Engineer: The helical face of this globin from a Rhodospirillaceae bacterium mixes oily side chains with polar and charged ones. How does a nanobody cover the first kind without stranding the second away from water?

The target is MSTDLDFEAVAEAFYAALFREAPDVERLFRDETNKTVMFVNALESISGLERGDPHFADFMAMLGQRHRDIGITQQHLKAGWTAFNEALDVGGGNLTLPRRQFYRDAFKKLVAAMNYDPDDLH

The starting nanobody is DVQLVESGGGLVNPGGSLRLSCAASGRAFRYNVMGWFRQAPGKEREFVVAIDHDGKTEDAVSLEGRFTISRDNAKNTVYLQINSLRPEDTAVYYCASGKLFWGFSLSERGIYQYWGQGTLVTVSS

Predicted starting complex, target first:
């Protein structure tokens, strides 16, 4: 599925905003060589590239558990939500309003699939 | 969806070598990880070796460096070179494709979302 985002620009803006909103998580990216790669992989998942894959839900649940194992809290997901919305404004300047809402809804779906609360992001 | 097709399995003598191939087709991950796993009769599927999008590799220490992965991005193909074959290497070898995510290593089965059908390697005893 093609995308209407500049993934590298969105990733850069996301991490800048994330580390400003939640400085305590920056330590988790000390080996940062794969940070952009990991974000792009998550964005491709958000865009529905894995739709219909029977293993996708199981993988997302495991990814969520790994986040909890290293101390990622619902509060951190709130910071991630703020960072993601800011990144869409910076790196997604060509997005229509419906496409922007699509990515916002997809983020909530990933949060839910990771067994965090998609209704507690604000 | 990604389709993975392994080939190159067969019967080999102890001490010999074998090269397996895995052709990938369909939608490619931008920053994919490719790995090889194997499953011997009556055992759990185990990690053998993997290679990330940059060509960085990770292998199972217990296999003593006898298993080498390489990739040819132009052909969408990964290879597994198996040297100094032993009867205990008899297994079905599976190619897998996945994504590197935060908090995972290349050896973790959970990052691999697509799997091939496997190719049987039999080392005569």
């Amino acid at each position: 599925m093609s995308t209407d985002l500049d993934f590298e620009a969105v990733a850069e803006a996301f991490y800048a905003a994330l580390f400003r909103e939640a400085p305590d998580v920056e330590r988790l990216f000390r080996d940062e060589t794969n940070k952009t790669v990991m974000f792009v992989n998550a964005l491709e998942s958000i865009s529905g590239l894995e739709r219909g894959d029977p293993h996708f839900a199981d993988f997302m649940a495991m990814l969520g558990q790994r986040h909890r194992d290293i101390g990622i809290t619902q509060q951190h997901l709130k910071a991630g939500w703020t960072a993601f919305n800011e990144a869409l404004d910076v790196g997604g300047g060509n997005l229509t309003l419906p496409r922007r809402q699509f990515y916002r809804d997809a983020f909530k779906k990933l949060v839910a699939a990771m067994n965090y609360d998609p209704d507690d992001l604000h | 969806d990604v389709q993975l097709v392994e080939s190159g399995g067969g019967l080999v003598n102890p001490g010999g070598s074998l090269r397996l191939s895995c052709a990938a087709s369909g939608r490619a991950f931008r920053y994919n990880v490719m790995g090889w796993f194997r499953q011997a009769p009556g055992k759990e599927r185990e990690f053998v070796v993997a290679i990330d999008h940059d060509g960085k590799t990770e292998d199972a220490v217990s296999l003593e460096g006898r298993f080498t992965i390489s990739r040819d991005n132009a052909k969408n193909t990964v290879y597994l070179q198996i040297n100094s074959l032993r009867p205990e290497d008899t297994a079905v070898y599976y190619c897998a494709s996945g994504k590197l995510f935060w908090g995972f290593s290349l050896s973790e089965r959970g990052i691999y979302q697509y799997w091939g059908q496997g190719t049987l390697v039999t080392v005569s005893s």

Analyst: It needs loops that match both shape and chemistry. Every structure and binding effect here is a computed prediction, with no experiment behind it. Numbering runs sequentially along each chain, without an antibody scheme.

Engineer: The starting design is the current lead, and it has no reliable pose, so its contacts are unknown. Does Trp102Met, in CDR3, make it bind more tightly?

Analyst: No, predicted binding is essentially unchanged. Swapping a bulky ring for a flexible hydrophobic chain leaves the pose unresolved.

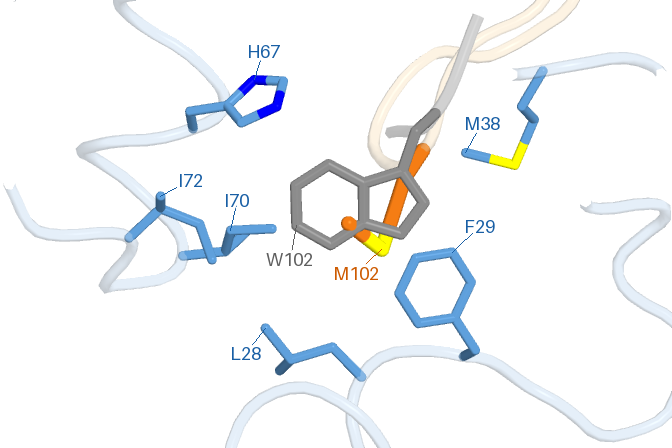
Trp102Met near target Leu28, Phe29 and Met38, with the old side chain gray, the new one orange and the target blue. These views use one predicted model apiece and draw its polar contacts as dashes; the text counts only contacts that most of the models share.

Engineer: Suppose Phe104His were present, in the same loop. Would this be a poorer binder?

Analyst: No, it is predicted to be about as good as before. The more polar ring brings no dependable pose either, so there are no contacts to interpret.

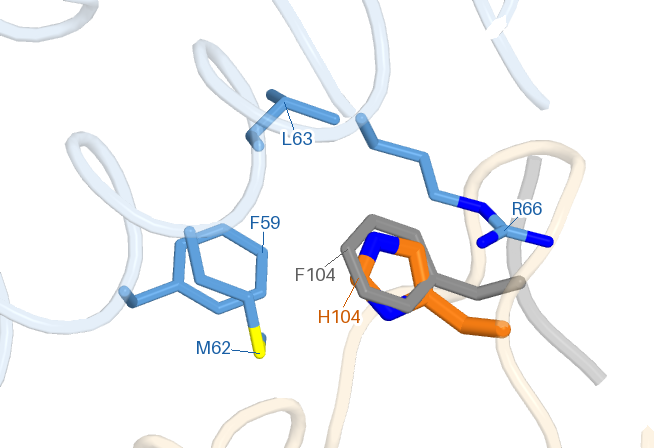
Phe104His with target Phe59, Met62, Leu63 and Arg66.

Engineer: Does Gly103Asn, between those positions, weaken the interaction?

Analyst: No, the modelled interaction is essentially unaffected. Asparagine adds an amide and restricts the backbone, but the placement stays uncertain.

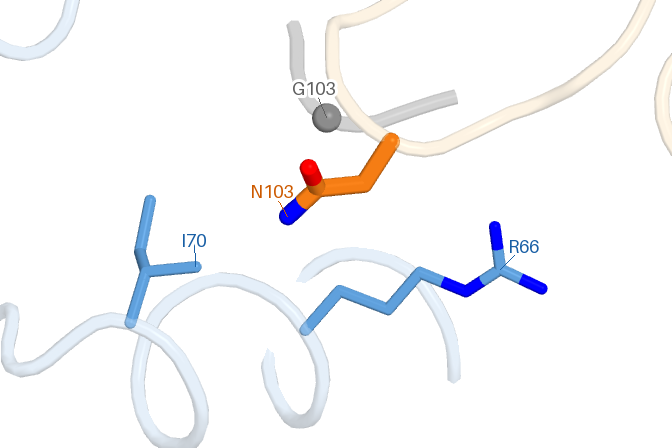
Gly103Asn with target Arg66 and Ile70.

Engineer: Does Gln113His, late in CDR3, give tighter binding?

Analyst: No, computed binding is about the same, still without a trustworthy pose. None of these mutations is kept.

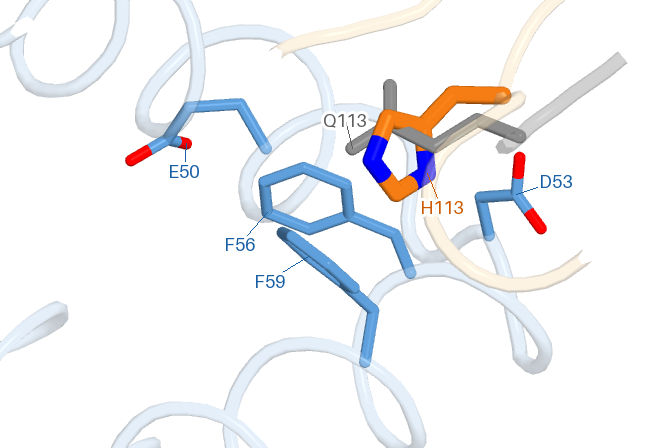
Gln113His with target Glu50, Asp53, Phe56 and Phe59.

Engineer: Suppose we make Trp102Leu+Gln113Leu, neither old residue having known contacts. Is that a poorer binder?

Analyst: No, a far better one by prediction, and it becomes the current lead. A definite pose emerges, with binder Leu102 against target Leu28 and Phe29, and binder Leu113 against target Phe56 and Phe59. Branched hydrophobic side chains plausibly fit these patches and anchor the loop. Neither leucine appears alone, so the credit belongs to the pair.

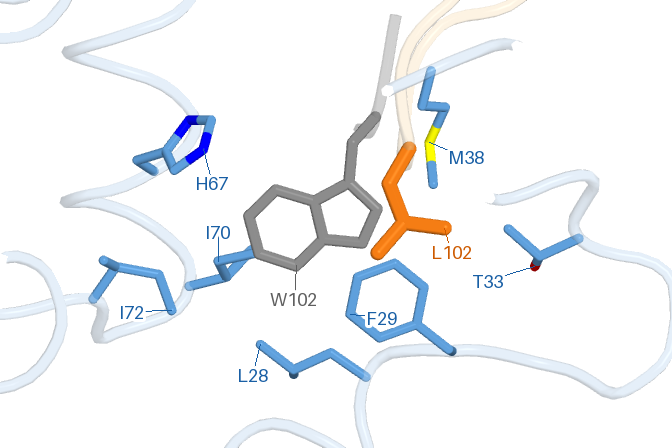
The Trp102Leu mutation with target Leu28, Phe29 and Met38.

Engineer: In CDR2, Asp54 hydrogen-bonds to target Asn34. Does Asp54Glu weaken the interaction?

Analyst: Yes, it weakens the predicted interaction, so aspartate stays. Glu54 makes no stable contact with the target. The charge is the same, but the extra methylene probably carries the carboxylate out of position.

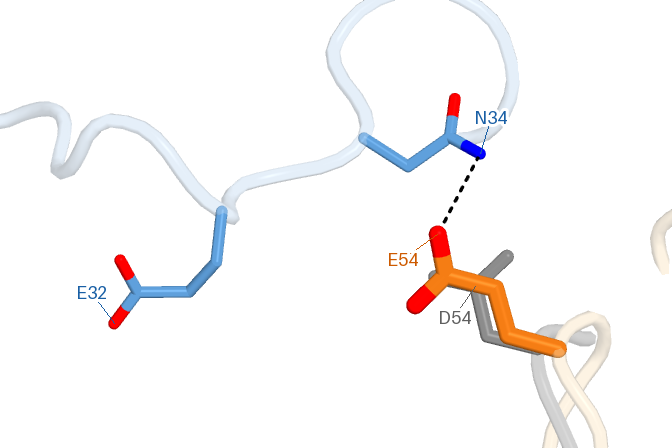
Asp54Glu with target Glu32 and Asn34.

Engineer: Lys99 in CDR3 forms a salt bridge with target Glu44 and lies against Asn41, Phe56 and Phe59. Does the Lys99Tyr mutant bind more tightly than the current lead?

Analyst: Yes, it is predicted to bind more tightly, and it takes the lead. Tyrosine gives up the salt bridge, keeps the packing and adds target Ser45. Elsewhere, binder Ala28 meets target Glu44, the backbone of binder Tyr31 hydrogen-bonds to target Asn41, and binder Leu102 reaches target Met38. The gain may come from removing a charge beside the phenylalanines, or from those neighbors settling, as much as from the ring itself.

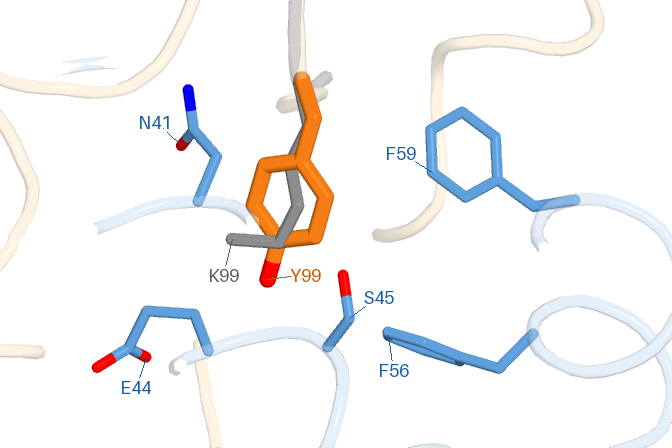
Lys99Tyr with target Asn41, Glu44, Ser45, Phe56 and Phe59.

Engineer: Gly110 in CDR3 only grazes target Phe59 and Met62. Would Gly110Pro make a poorer binder?

Analyst: No, about as good as before in the model, and it is not adopted. Proline rests on target Met62, while binder Asp1 loses its contact with target Arg51. The changes may offset each other.

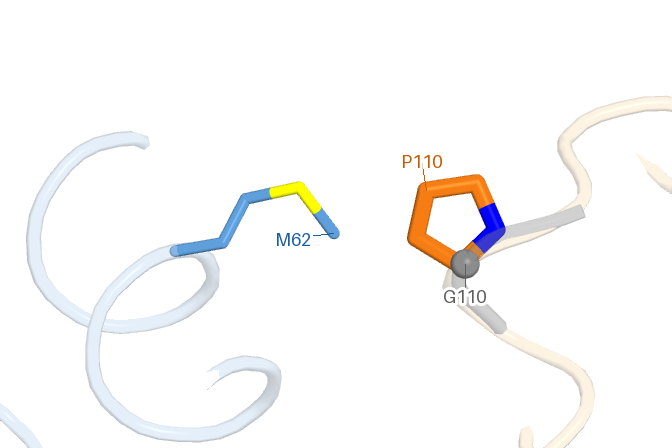
Gly110Pro with target Met62.

Engineer: Nearby, Glu108 has a salt bridge with target Arg66. Does Glu108Gln weaken the interaction?

Analyst: No, the computed interaction is essentially unaffected, and glutamate stays. Glutamine merely brushes target Met62 and Arg66. Binder Arg27 gains contact with target Phe7, and binder Tyr114 loses a hydrogen bond to target Arg51. The salt bridge seems to be worth little, as is common where water competes for the charges.

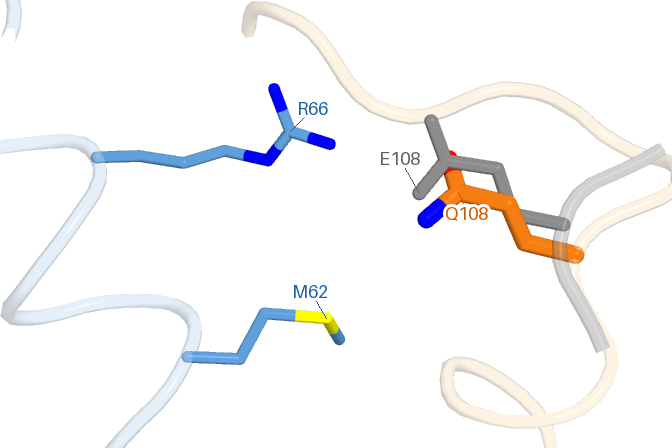
Glu108Gln with target Met62 and Arg66.

Engineer: In CDR3, Phe101 sits against target Met38, Asn41, Ala42, Phe59 and Leu63, and Phe104 against Phe59, Met62, Leu63 and Arg66. Does Phe101Tyr+Phe104Leu bind more tightly?

Analyst: No, predicted binding is weaker, so both phenylalanines remain. Tyr101 contacts only target Leu63 and Arg66, and Leu104 hardly reaches Met62 and Arg66. Binder Leu102 loses target Phe29 and binder Glu108 loses its salt bridge, though binder Arg27 gains target Phe7. The hydroxyl may not fit a largely nonpolar space, and leucine may be too small, but this mutant cannot separate the two.

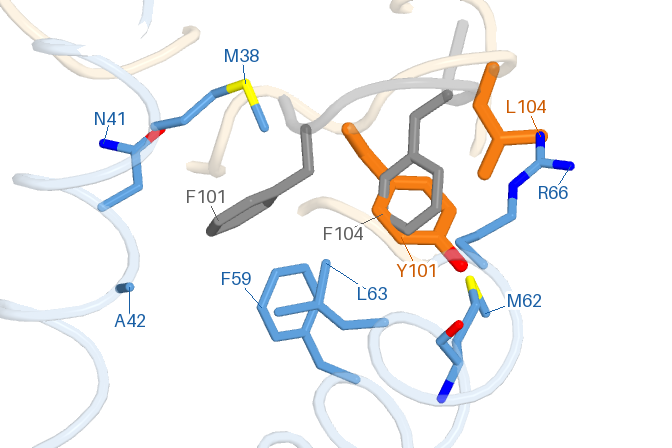
Phe101Tyr+Phe104Leu with target Met38, Asn41, Phe59, Met62, Leu63 and Arg66.

Engineer: Suppose Tyr99Lys+Phe101Tyr were present. Tyr99 covers target Asn41, Glu44, Ser45, Phe56 and Phe59, and Phe101 has the contacts just described. Would that be a poorer binder?

Analyst: Yes, a far poorer one by prediction, and it is discarded. The pose is no longer reliable. The earlier lead with Lys99 had a definite pose and differs from this mutant only at position 101, which implicates Tyr101. Its hydroxyl is probably hard to accommodate, with the return to lysine adding to the loss.

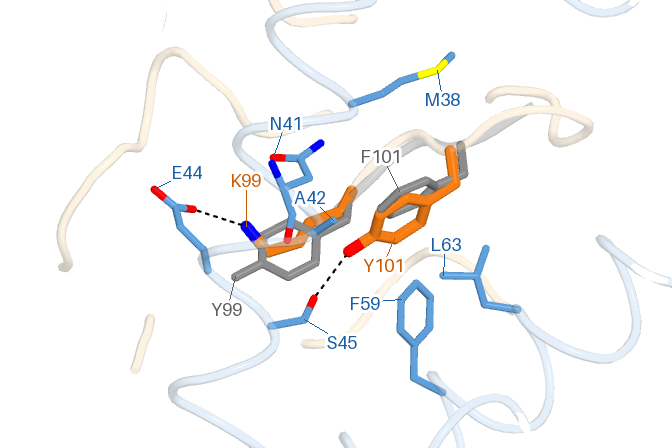
Tyr99Lys+Phe101Tyr with target Met38, Asn41, Glu44, Ser45, Phe59 and Leu63.

Engineer: Asn32 in CDR1 makes only glancing contact with target Asn41. Does Asn32Leu weaken the interaction?

Analyst: No, the modelled interaction is much the same, and asparagine stays. Leucine finds no lasting partner, and binder Tyr114 loses its hydrogen bond to target Arg51. A hydrophobic side chain presumably earns nothing without a surface to cover.

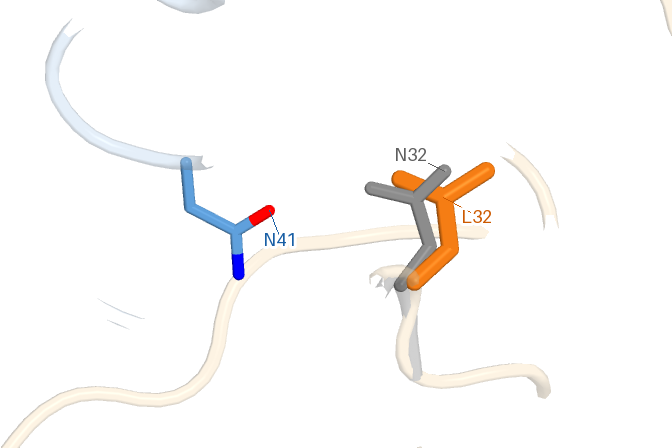
Asn32Leu with target Asn41.

Engineer: Back at Gly110, which skims target Phe59 and Met62, does Gly110Lys bind more tightly than the current lead?

Analyst: No, predicted binding is essentially unchanged, so glycine stays. Lysine lies on target Met62, as proline does. Such different residues faring alike suggests a tolerant position at the edge of the interface.

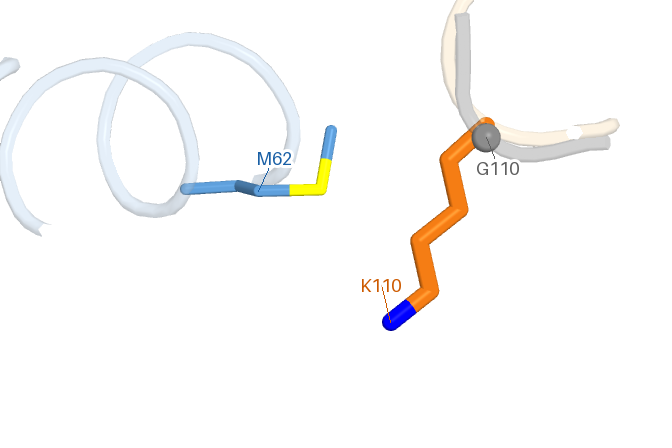
Gly110Lys with target Met62.

Engineer: Ala28 in CDR1 rests against target Glu44. Would Ala28Thr make a poorer binder?

Analyst: No, a better one according to the prediction, and it becomes the current lead. Threonine keeps that packing and adds a hydrogen bond to target Glu44. A small hydroxyl donor suits a carboxylate, which likely outweighs the loss of the hydrogen bond between binder Gly103's backbone and target Arg66.

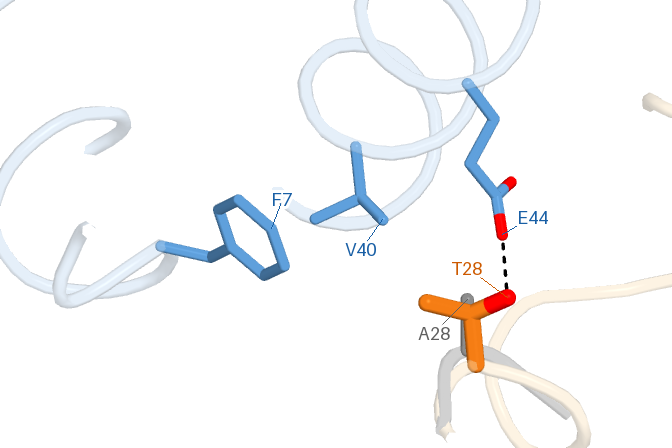
Ala28Thr with target Phe7, Val40 and Glu44.

Engineer: Tyr99 spans target Asn41, Glu44, Ser45, Phe56 and Phe59. Does Tyr99Gly weaken the interaction?

Analyst: No, the predicted interaction tightens, and glycine is kept. It scarcely touches target Asn41, but the pose shifts. Binder Asp1 gains a hydrogen bond to target Ser47. Binder Phe101 trades target Met38 and Ala42 for Ser45, and binder Leu102 trades target Leu28 for Arg66. Removing the side chain may let the loop seat differently. Since tyrosine outdoes lysine and glycine outdoes tyrosine, this position seems to matter mainly through how it lets its neighbors sit.

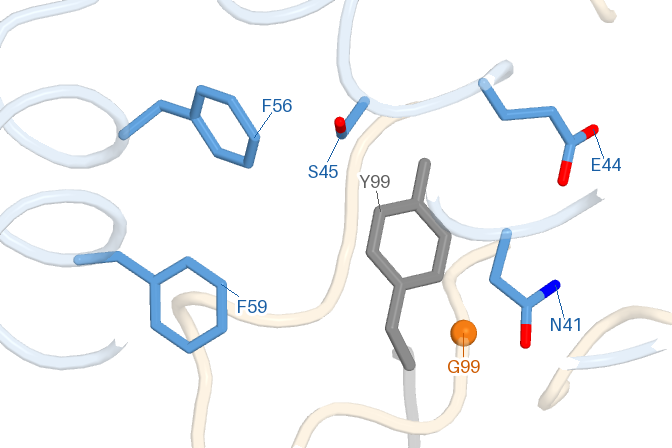
Tyr99Gly with target Asn41, Glu44, Ser45, Phe56 and Phe59.

Engineer: Which design is best overall?

Analyst: That last mutant, which is Ala28Thr+Lys99Gly+Trp102Leu+Gln113Leu relative to the start. It has a confidently modelled interface and is predicted to bind far better than the starting nanobody.

Its sequence is DVQLVESGGGLVNPGGSLRLSCAASGRTFRYNVMGWFRQAPGKEREFVVAIDHDGKTEDAVSLEGRFTISRDNAKNTVYLQINSLRPEDTAVYYCASGGLFLGFSLSERGIYLYWGQGTLVTVSS

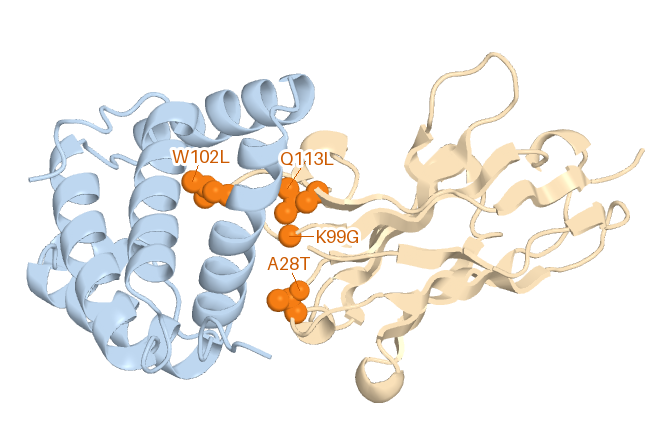
The whole final complex, with the target pale blue, the binder pale orange and side chains that differ from the start as orange spheres.

Engineer: So what does this target want from a binder?

Analyst: The predictions favor a hydrophobic CDR3. Binder Phe101 and Phe104 share target Phe59 and Leu63, binder Ile111 also meets Phe59, and binder Leu113 covers target Phe56. Binder Leu102 lies along target Arg66, His67 and Ile70. Glycine at binder position 99 appears to give this arrangement room.

Around that core they favor well-placed polar partners. Binder Thr28 and Asn32 hydrogen-bond to target Glu44, binder Arg30 and Tyr31 engage target Glu8, and binder Asp1 and Tyr114 bond to target Ser47. Binder Tyr31 also covers target Phe7, Val37 and Val40, while backbone hydrogen bonds reach target Asn41, Arg51 and Arg66.

On the binder, the predictions argue against tyrosine at 101, lysine at 99 and, at least in the earlier pose, lengthening Asp54. They give little reward for keeping the charge at 108 or adding a side chain at 110.